# Tuning a minibinder against a DUF3489 protein

The target, a DUF3489 domain-containing protein from Sphingomonadales: MTASPKTSATSAPPSKIEQVLALLGQEQGATLAEITELTGWLPHTARAALTGLRKKGHTITKGKRDKVTCYSISGQS

The starting binder, 82 residues long: SSLFMDLSPKDRKLAEKIMGDILKYIKRLRKRNGGKKFSKKEIRAIAREAFAVLLKQNGAPNLRKMGEEDAIEAIVEEFEDE

Modelled complex:
């Protein structure tokens, strides 16, 4: 199912960082491979971006999905 | 607020290249150390020193203040996932 809650969006197109945040917000989170596919970044580039998102106050947790490290935004709305 | 993700495309590409070189360098050091793994603290120290040197050699010494910490932690994490 691809139904997403609607939010008031700005007219600006989403940056790669905004796209990564959206991907991390999905229930299953995102593996590093999924992030690199979305962005075109190298794996270590994506890791550096995730560290930066944590520093900006996003709660990014690491987990495992089928023995592969995955990242999720954990938030309480 | 200005972090690795806020770098210009040119600066990000340079940082990305430098990180790749550091990854190779640490792998070579481990090989010369009989394959013995470095601790998180050791990798962080090696990466910090190498990043500063390589930024100077590539003509971008000020870049270290805008993305170095994120890059170093990414390098540390890369070796944790081995």
């Amino acid at each position: 199912m691809t139904a997403s809650p609607k939010t008031s969006a700005t007219s600006a197109p989403p940056s790669k960082i905004e796209q990564v945040l959206a991907l991390l917000g999905q229930e299953q989170g995102a593996t590093l491979a999924e992030i690199t596919e979305l962005t075109g970044w190298l794996p270590h580039t994506a890791r550096a971006a995730l560290t930066g998102l944590r520093k900006k106050g996003h709660t990014i947790t690491k987990g495992k999905r089928d023995k592969v490290t995955c990242y999720s935004i954990s938030g309480q709305s | 607020s200005s972090l690795f993700m806020d770098l210009s495309p040119k600066d990000r590409k340079l940082a990305e290249k430098i990180m790749g070189d550091i990854l190779k360098y640490i792998k070579r050091l481990r090989k010369r150390n009989g394959g013995k793994k470095f601790s998180k603290k050791e990798i962080r120290a090696i990466a910090r020193e190498a990043f500063a040197v390589l930024l100077k050699q590539n003509g971008a010494p000020n870049l270290r203040k805008m993305g170095e910490e994120d890059a170093i932690e990414a390098i540390v994490e890369e070796f944790e996932d081995e």

The site centered on the target's helical stretch from H44 to K56, bordered by I17, loop residues W41 and L42, and strand residues K62 and Y71. The binder met it with its N-terminal loop and helices 1 and 4. Each round tested a substitution in the parent sequence, the best design up to that point. All structures and binding changes here were computational predictions, not laboratory observations.

## Round 1: K31->R

Binder K31, in helix 1, had no lasting contact with the target. The K31->R variant's predicted engagement remained steady. Arginine found no partner either, and it preserved the positive charge.

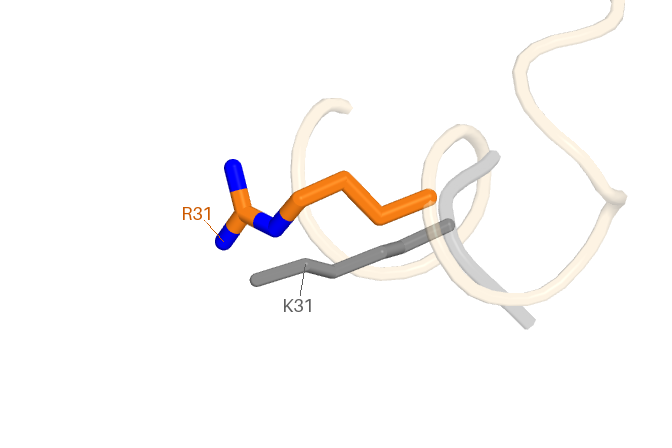
K31->R, with no target residue near enough to draw; close-ups show the old side chain in gray, the new in orange and target residues in blue. Only one of the repeated predictions is pictured each time, with dashes for its possible hydrogen bonds; the text counts only contacts that most of the models share.

## Round 2: E77->Q

Binder E77, in helix 4, lay against target R47, formed salt bridges with R47 and K62, and hydrogen-bonded to Y71. Predicted binding with E77->Q held. Glutamine only grazed target R47, T51 and R54, so those bonds seemed dispensable, perhaps because other binder acids also served R47.

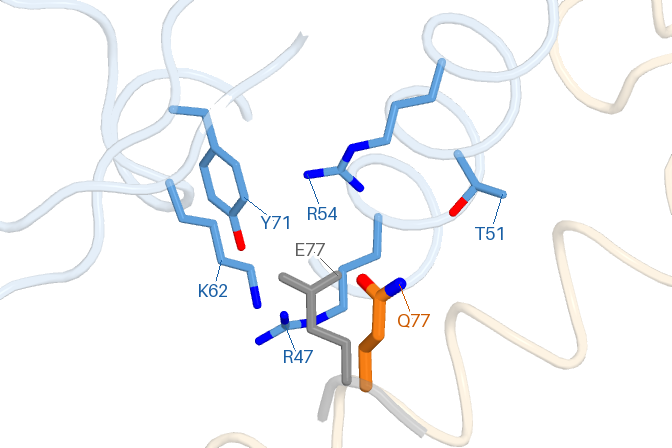
E77->Q with target R47, T51, R54, K62 and Y71.

## Round 3: E80->D

Binder E80, in helix 4, just brushed target K62. After E80->D, the binder was expected to hold on about as tightly as the parent sequence. The shorter acid made no regular contact, and binder E77 stopped resting against target R47. Neither loss appeared important.

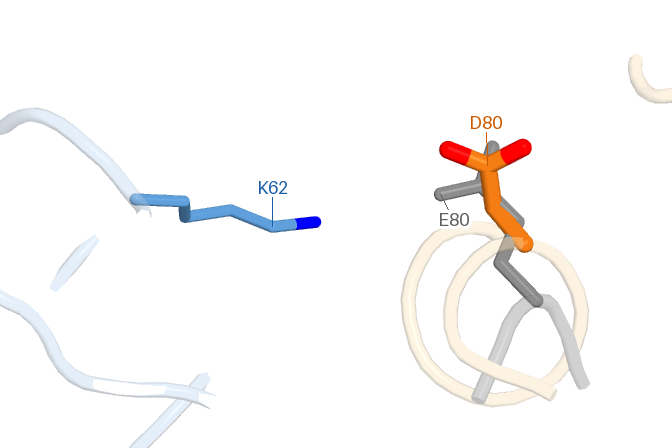
E80->D with target K62.

## Round 4: A74->L

Binder A74, in helix 4, sat against target R47 and A48. The A74->L variant's predicted engagement faded sharply. The binder could no longer be placed reliably on the target. Leucine probably needed more room than the gap occupied by alanine's methyl group allowed.

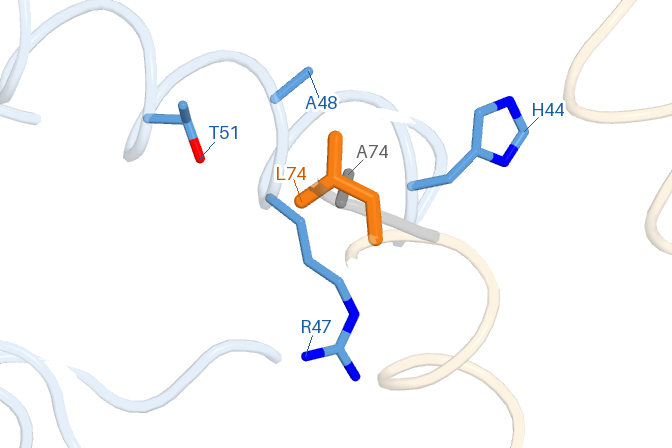
A74->L with target H44, R47, A48 and T51.

## Round 5: L23->R

Binder L23, in helix 1, leaned on target H44. Computed binding with L23->R held. Arginine still touched H44, plausibly through its hydrocarbon stem. Around target R47, binder E78 traded its salt bridge for a packing contact, while E77 lost its packing.

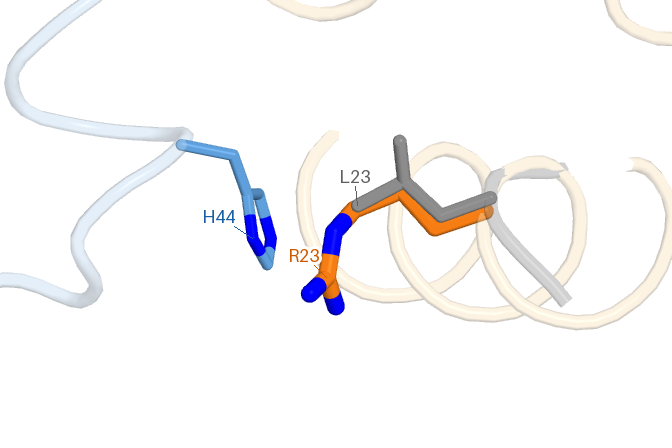
L23->R with target H44.

## Round 6: Y25->R

Binder Y25, in helix 1, made no consistent target contact. After Y25->R, the modelled grip was about as tight as the parent sequence's. Arginine also stayed clear of the target, which likely explained why so different a side chain mattered so little.

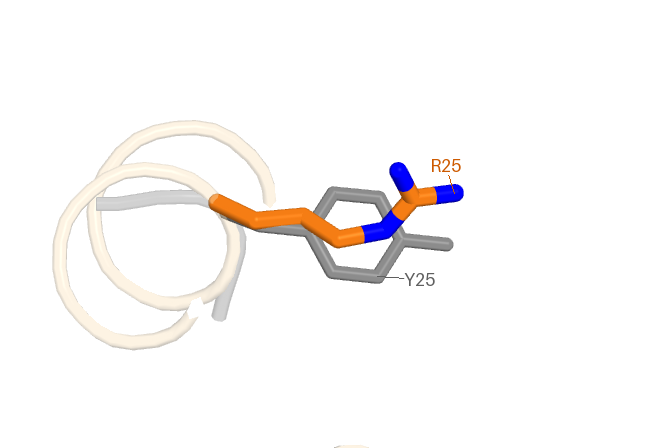
Y25->R, with no target residue in drawing range.

## Round 7: A74->H

This round returned to binder A74, nestled against target R47 and A48. The A74->H variant's predicted engagement fell steeply, and no dependable bound arrangement emerged. A polar ring and a hydrophobic branch had now fared alike, pointing to size as the likely problem.

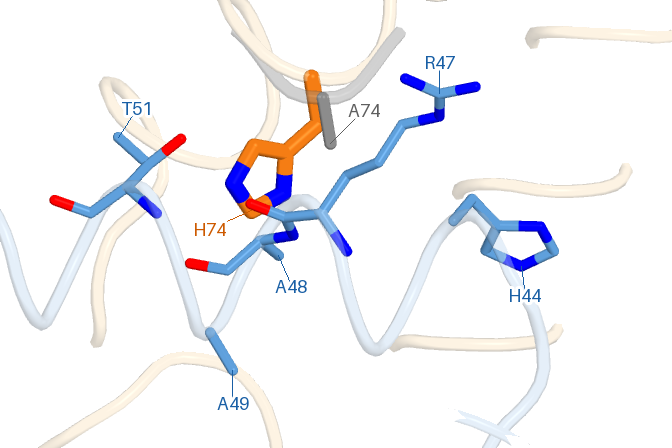
A74->H laid onto the parent sequence's pose, with target H44, R47, A48, A49 and T51.

## Round 8: G67->P

Binder G67 lay in a loop, without stable target contacts. Predicted binding with G67->P was essentially unchanged. Proline added no contact, and the loop apparently tolerated its more restricted backbone.

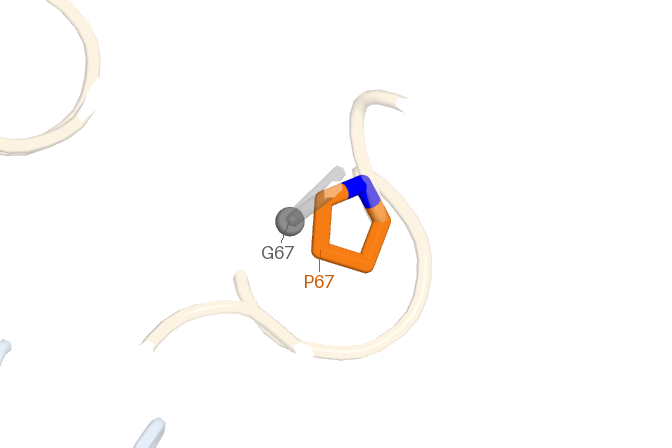
G67->P, with no target residue close enough to show.

## Round 9: S1->Q

Binder S1, at the tip of the N-terminal loop, had no regular partner on the target. After S1->Q, the binder was predicted to hold on about as firmly as the parent sequence. Glutamine's extra reach secured nothing, perhaps because chain ends tend to be mobile.

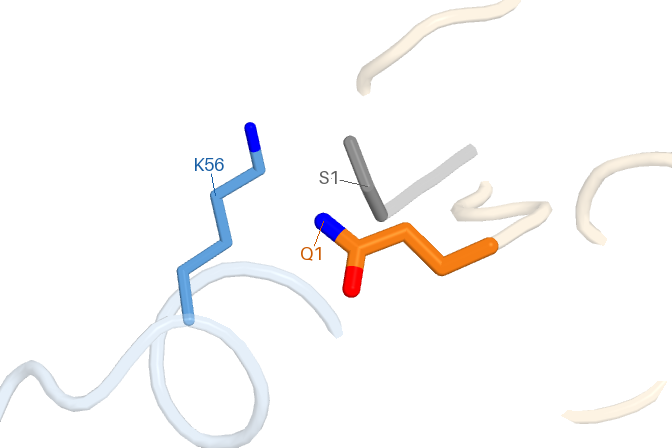
S1->Q with target K56.

## Round 10: D70->P

Binder D70, in helix 4, touched target A48 and T51 and formed a salt bridge with K55. The D70->P variant's computed engagement stayed level. Proline kept the A48 and T51 contacts but lost the bridge, while binder M19 gained contact with A48. Either the bridge contributed little or the added packing offset it.

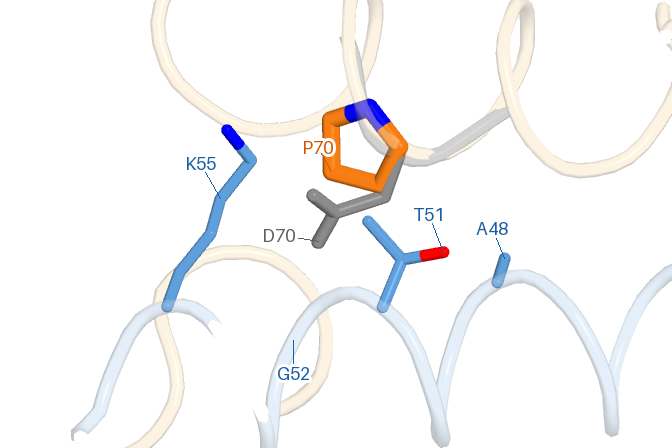
D70->P with target A48, T51, G52 and K55.

## Round 11: M19->S

Binder M19, in helix 1, rested against target H44. Predicted binding with M19->S worsened. Serine still reached H44, so the contacts alone did not explain the drop. Its small, polar side chain may have covered the ring less well.

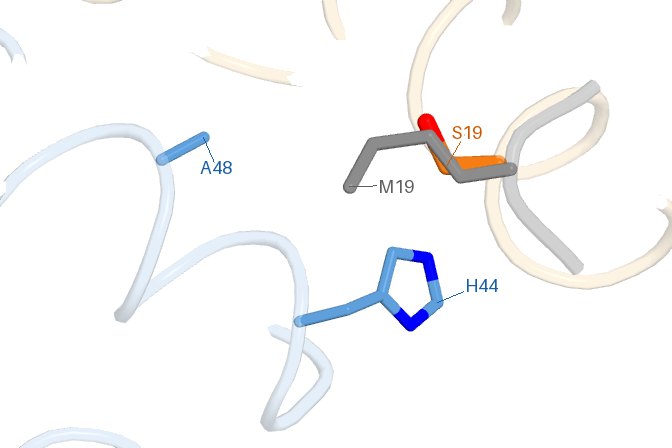
M19->S with target H44 and A48.

## Round 12: L3->S

Binder L3, in the N-terminal loop, lay across target G52, K55 and K56. After L3->S, the binder was predicted to hold on more tightly than the parent sequence, and the substitution was carried forward. Serine kept contact with G52 and K55, and binder M19 now reached target A48. A small polar residue may have suited this lysine-lined edge better than a bulky hydrophobic one.

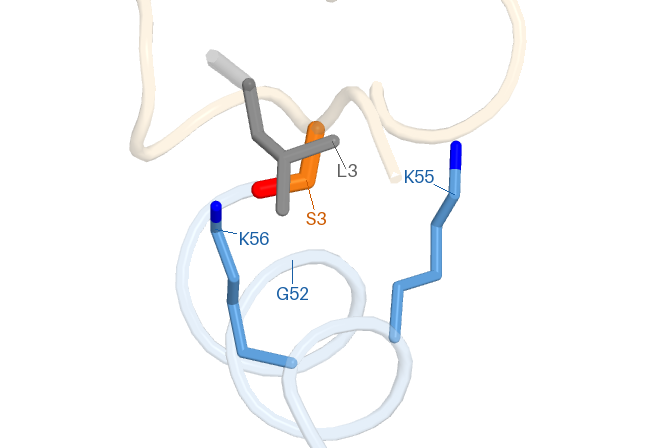
L3->S with target G52, K55 and K56.

## Round 13: E77->K

In the new parent sequence, binder E77 had packing contacts and salt bridges with target R47 and K62, and hydrogen-bonded to Y71. The E77->K variant's predicted engagement faded. Lysine lost those interactions and put a positive charge near K62. Since neutral glutamine had been tolerated earlier, repulsion was a likelier cause than the missing bridges.

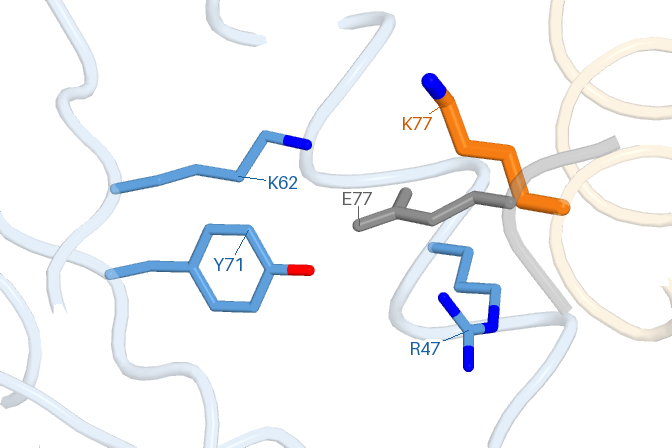
E77->K with target R47, K62 and Y71.

## Round 14: E78->T

Binder E78, in helix 4, formed a salt bridge with target R47. Predicted binding with E78->T improved, and threonine joined S3 in the parent sequence. It hydrogen-bonded to R47 instead. With binder E77 and D81 already pairing with that arginine, a neutral neighbor may have eased crowding among the acids.

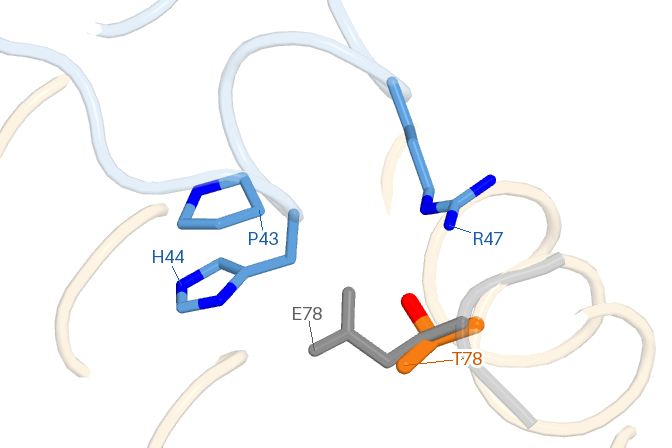
E78->T with target P43, H44 and R47.

## Round 15: M19->T

Binder M19 now touched both H44 and A48 of the target. After M19->T, the expected grip was about as tight as the parent sequence's. Threonine kept only H44, and binder D70 picked up A48. Binder F4, M5 and R12 lost contact with target A49, L53 and W41, respectively. Threonine's methyl group may have supplied coverage that serine lacked, although the two were tested in different parent sequences.

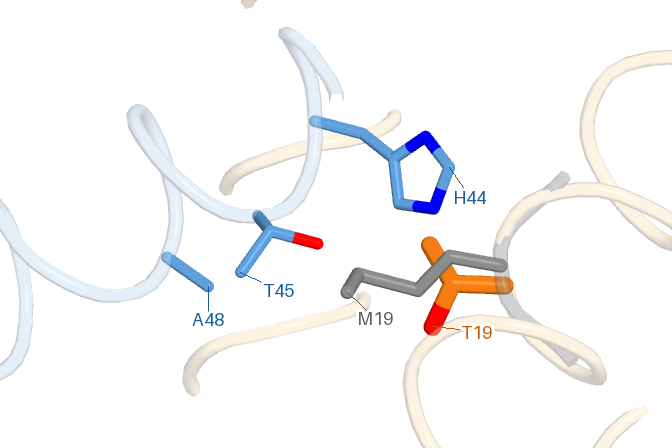
M19->T with target H44, T45 and A48.

## Round 16: L23->R

Binder L23 still leaned on target H44 when arginine was tried again, now alongside S3 and T78. The L23->R variant's predicted engagement dropped sharply. This time arginine had no stable target contact, and binder F4 and R12 lost touch with target A49 and W41. Why this differed from round 5 was unclear. Possibly, removing the E78 acid had left an added positive charge less well balanced near the basic target.

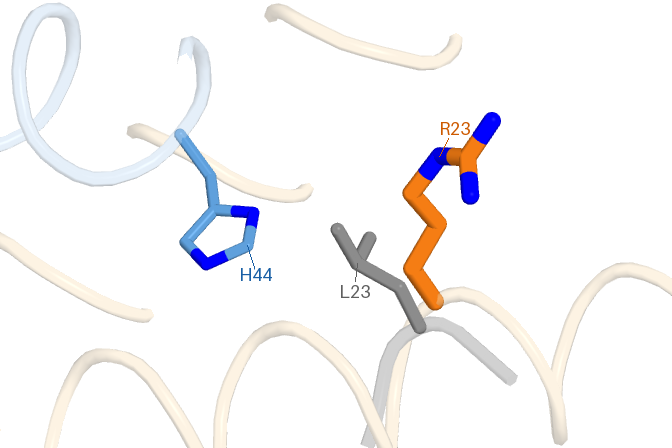
L23->R in the updated parent sequence, with target H44.

## Round 17: M5->A

Binder M5, in the N-terminal loop, contacted target I17, A49, G52 and L53. Computed binding with M5->A improved, and the substitution was kept. Alanine retained only G52 and L53, but binder S3 gained a hydrogen bond to the G52 backbone and binder D6 settled against target K56. Binder T78 lost its hydrogen bond to target R47. The smaller side chain probably let the loop seat better.

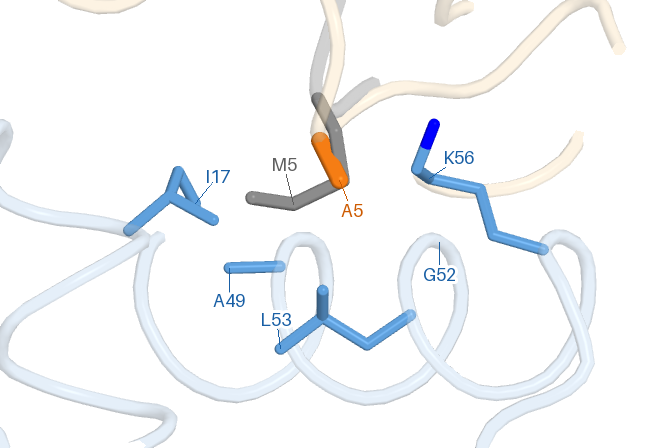
M5->A with target I17, A49, G52, L53 and K56.

## The resulting design

The best design overall combined L3->S + M5->A + E78->T: SSSFADLSPKDRKLAEKIMGDILKYIKRLRKRNGGKKFSKKEIRAIAREAFAVLLKQNGAPNLRKMGEEDAIEAIVETFEDE

It was predicted to bind far better than the starting binder, with a confidently modelled interface.

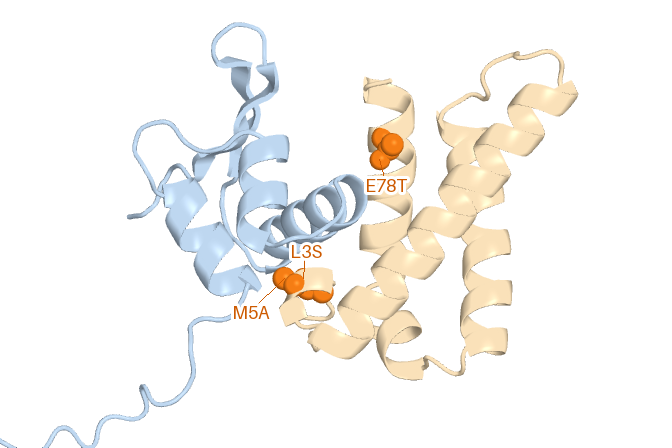
The final complex, with the target in pale blue, the binder in pale orange and the changed side chains as orange spheres.

## What the target wants from a binder

In the binder's N-terminal loop, the predictions favored serine at 3 and alanine at 5, close to target G52. In the final model, binder F4 covered target T45, A48 and A49, the backbone of binder S2 hydrogen-bonded to target K55, and binder D6 formed a salt bridge with target K56.

In helix 1, the predictions favored some nonpolar surface against target H44: methionine or threonine at 19, rather than serine, and leucine at 23, where arginine was unreliable. Binder E16 hydrogen-bonded to target L42, H44 and T45, and binder R12 lay against W41 and T45. Like S2, F4 and D6, they were never substituted, so their importance could only be inferred from contacts.

In helix 4, the predictions favored alanine at 74, where both bulkier replacements were very costly. Facing target R47 and K62, position 77 accepted glutamate or glutamine, while lysine was disfavored. Threonine was preferred to glutamate at 78, and the untested D81 bridged to both basic residues. Position 70 tolerated losing its salt bridge to target K55. Overall, the predictions favored a close fit with compact side chains along the target helix, avoiding bulk at 74 and positive charge at 77.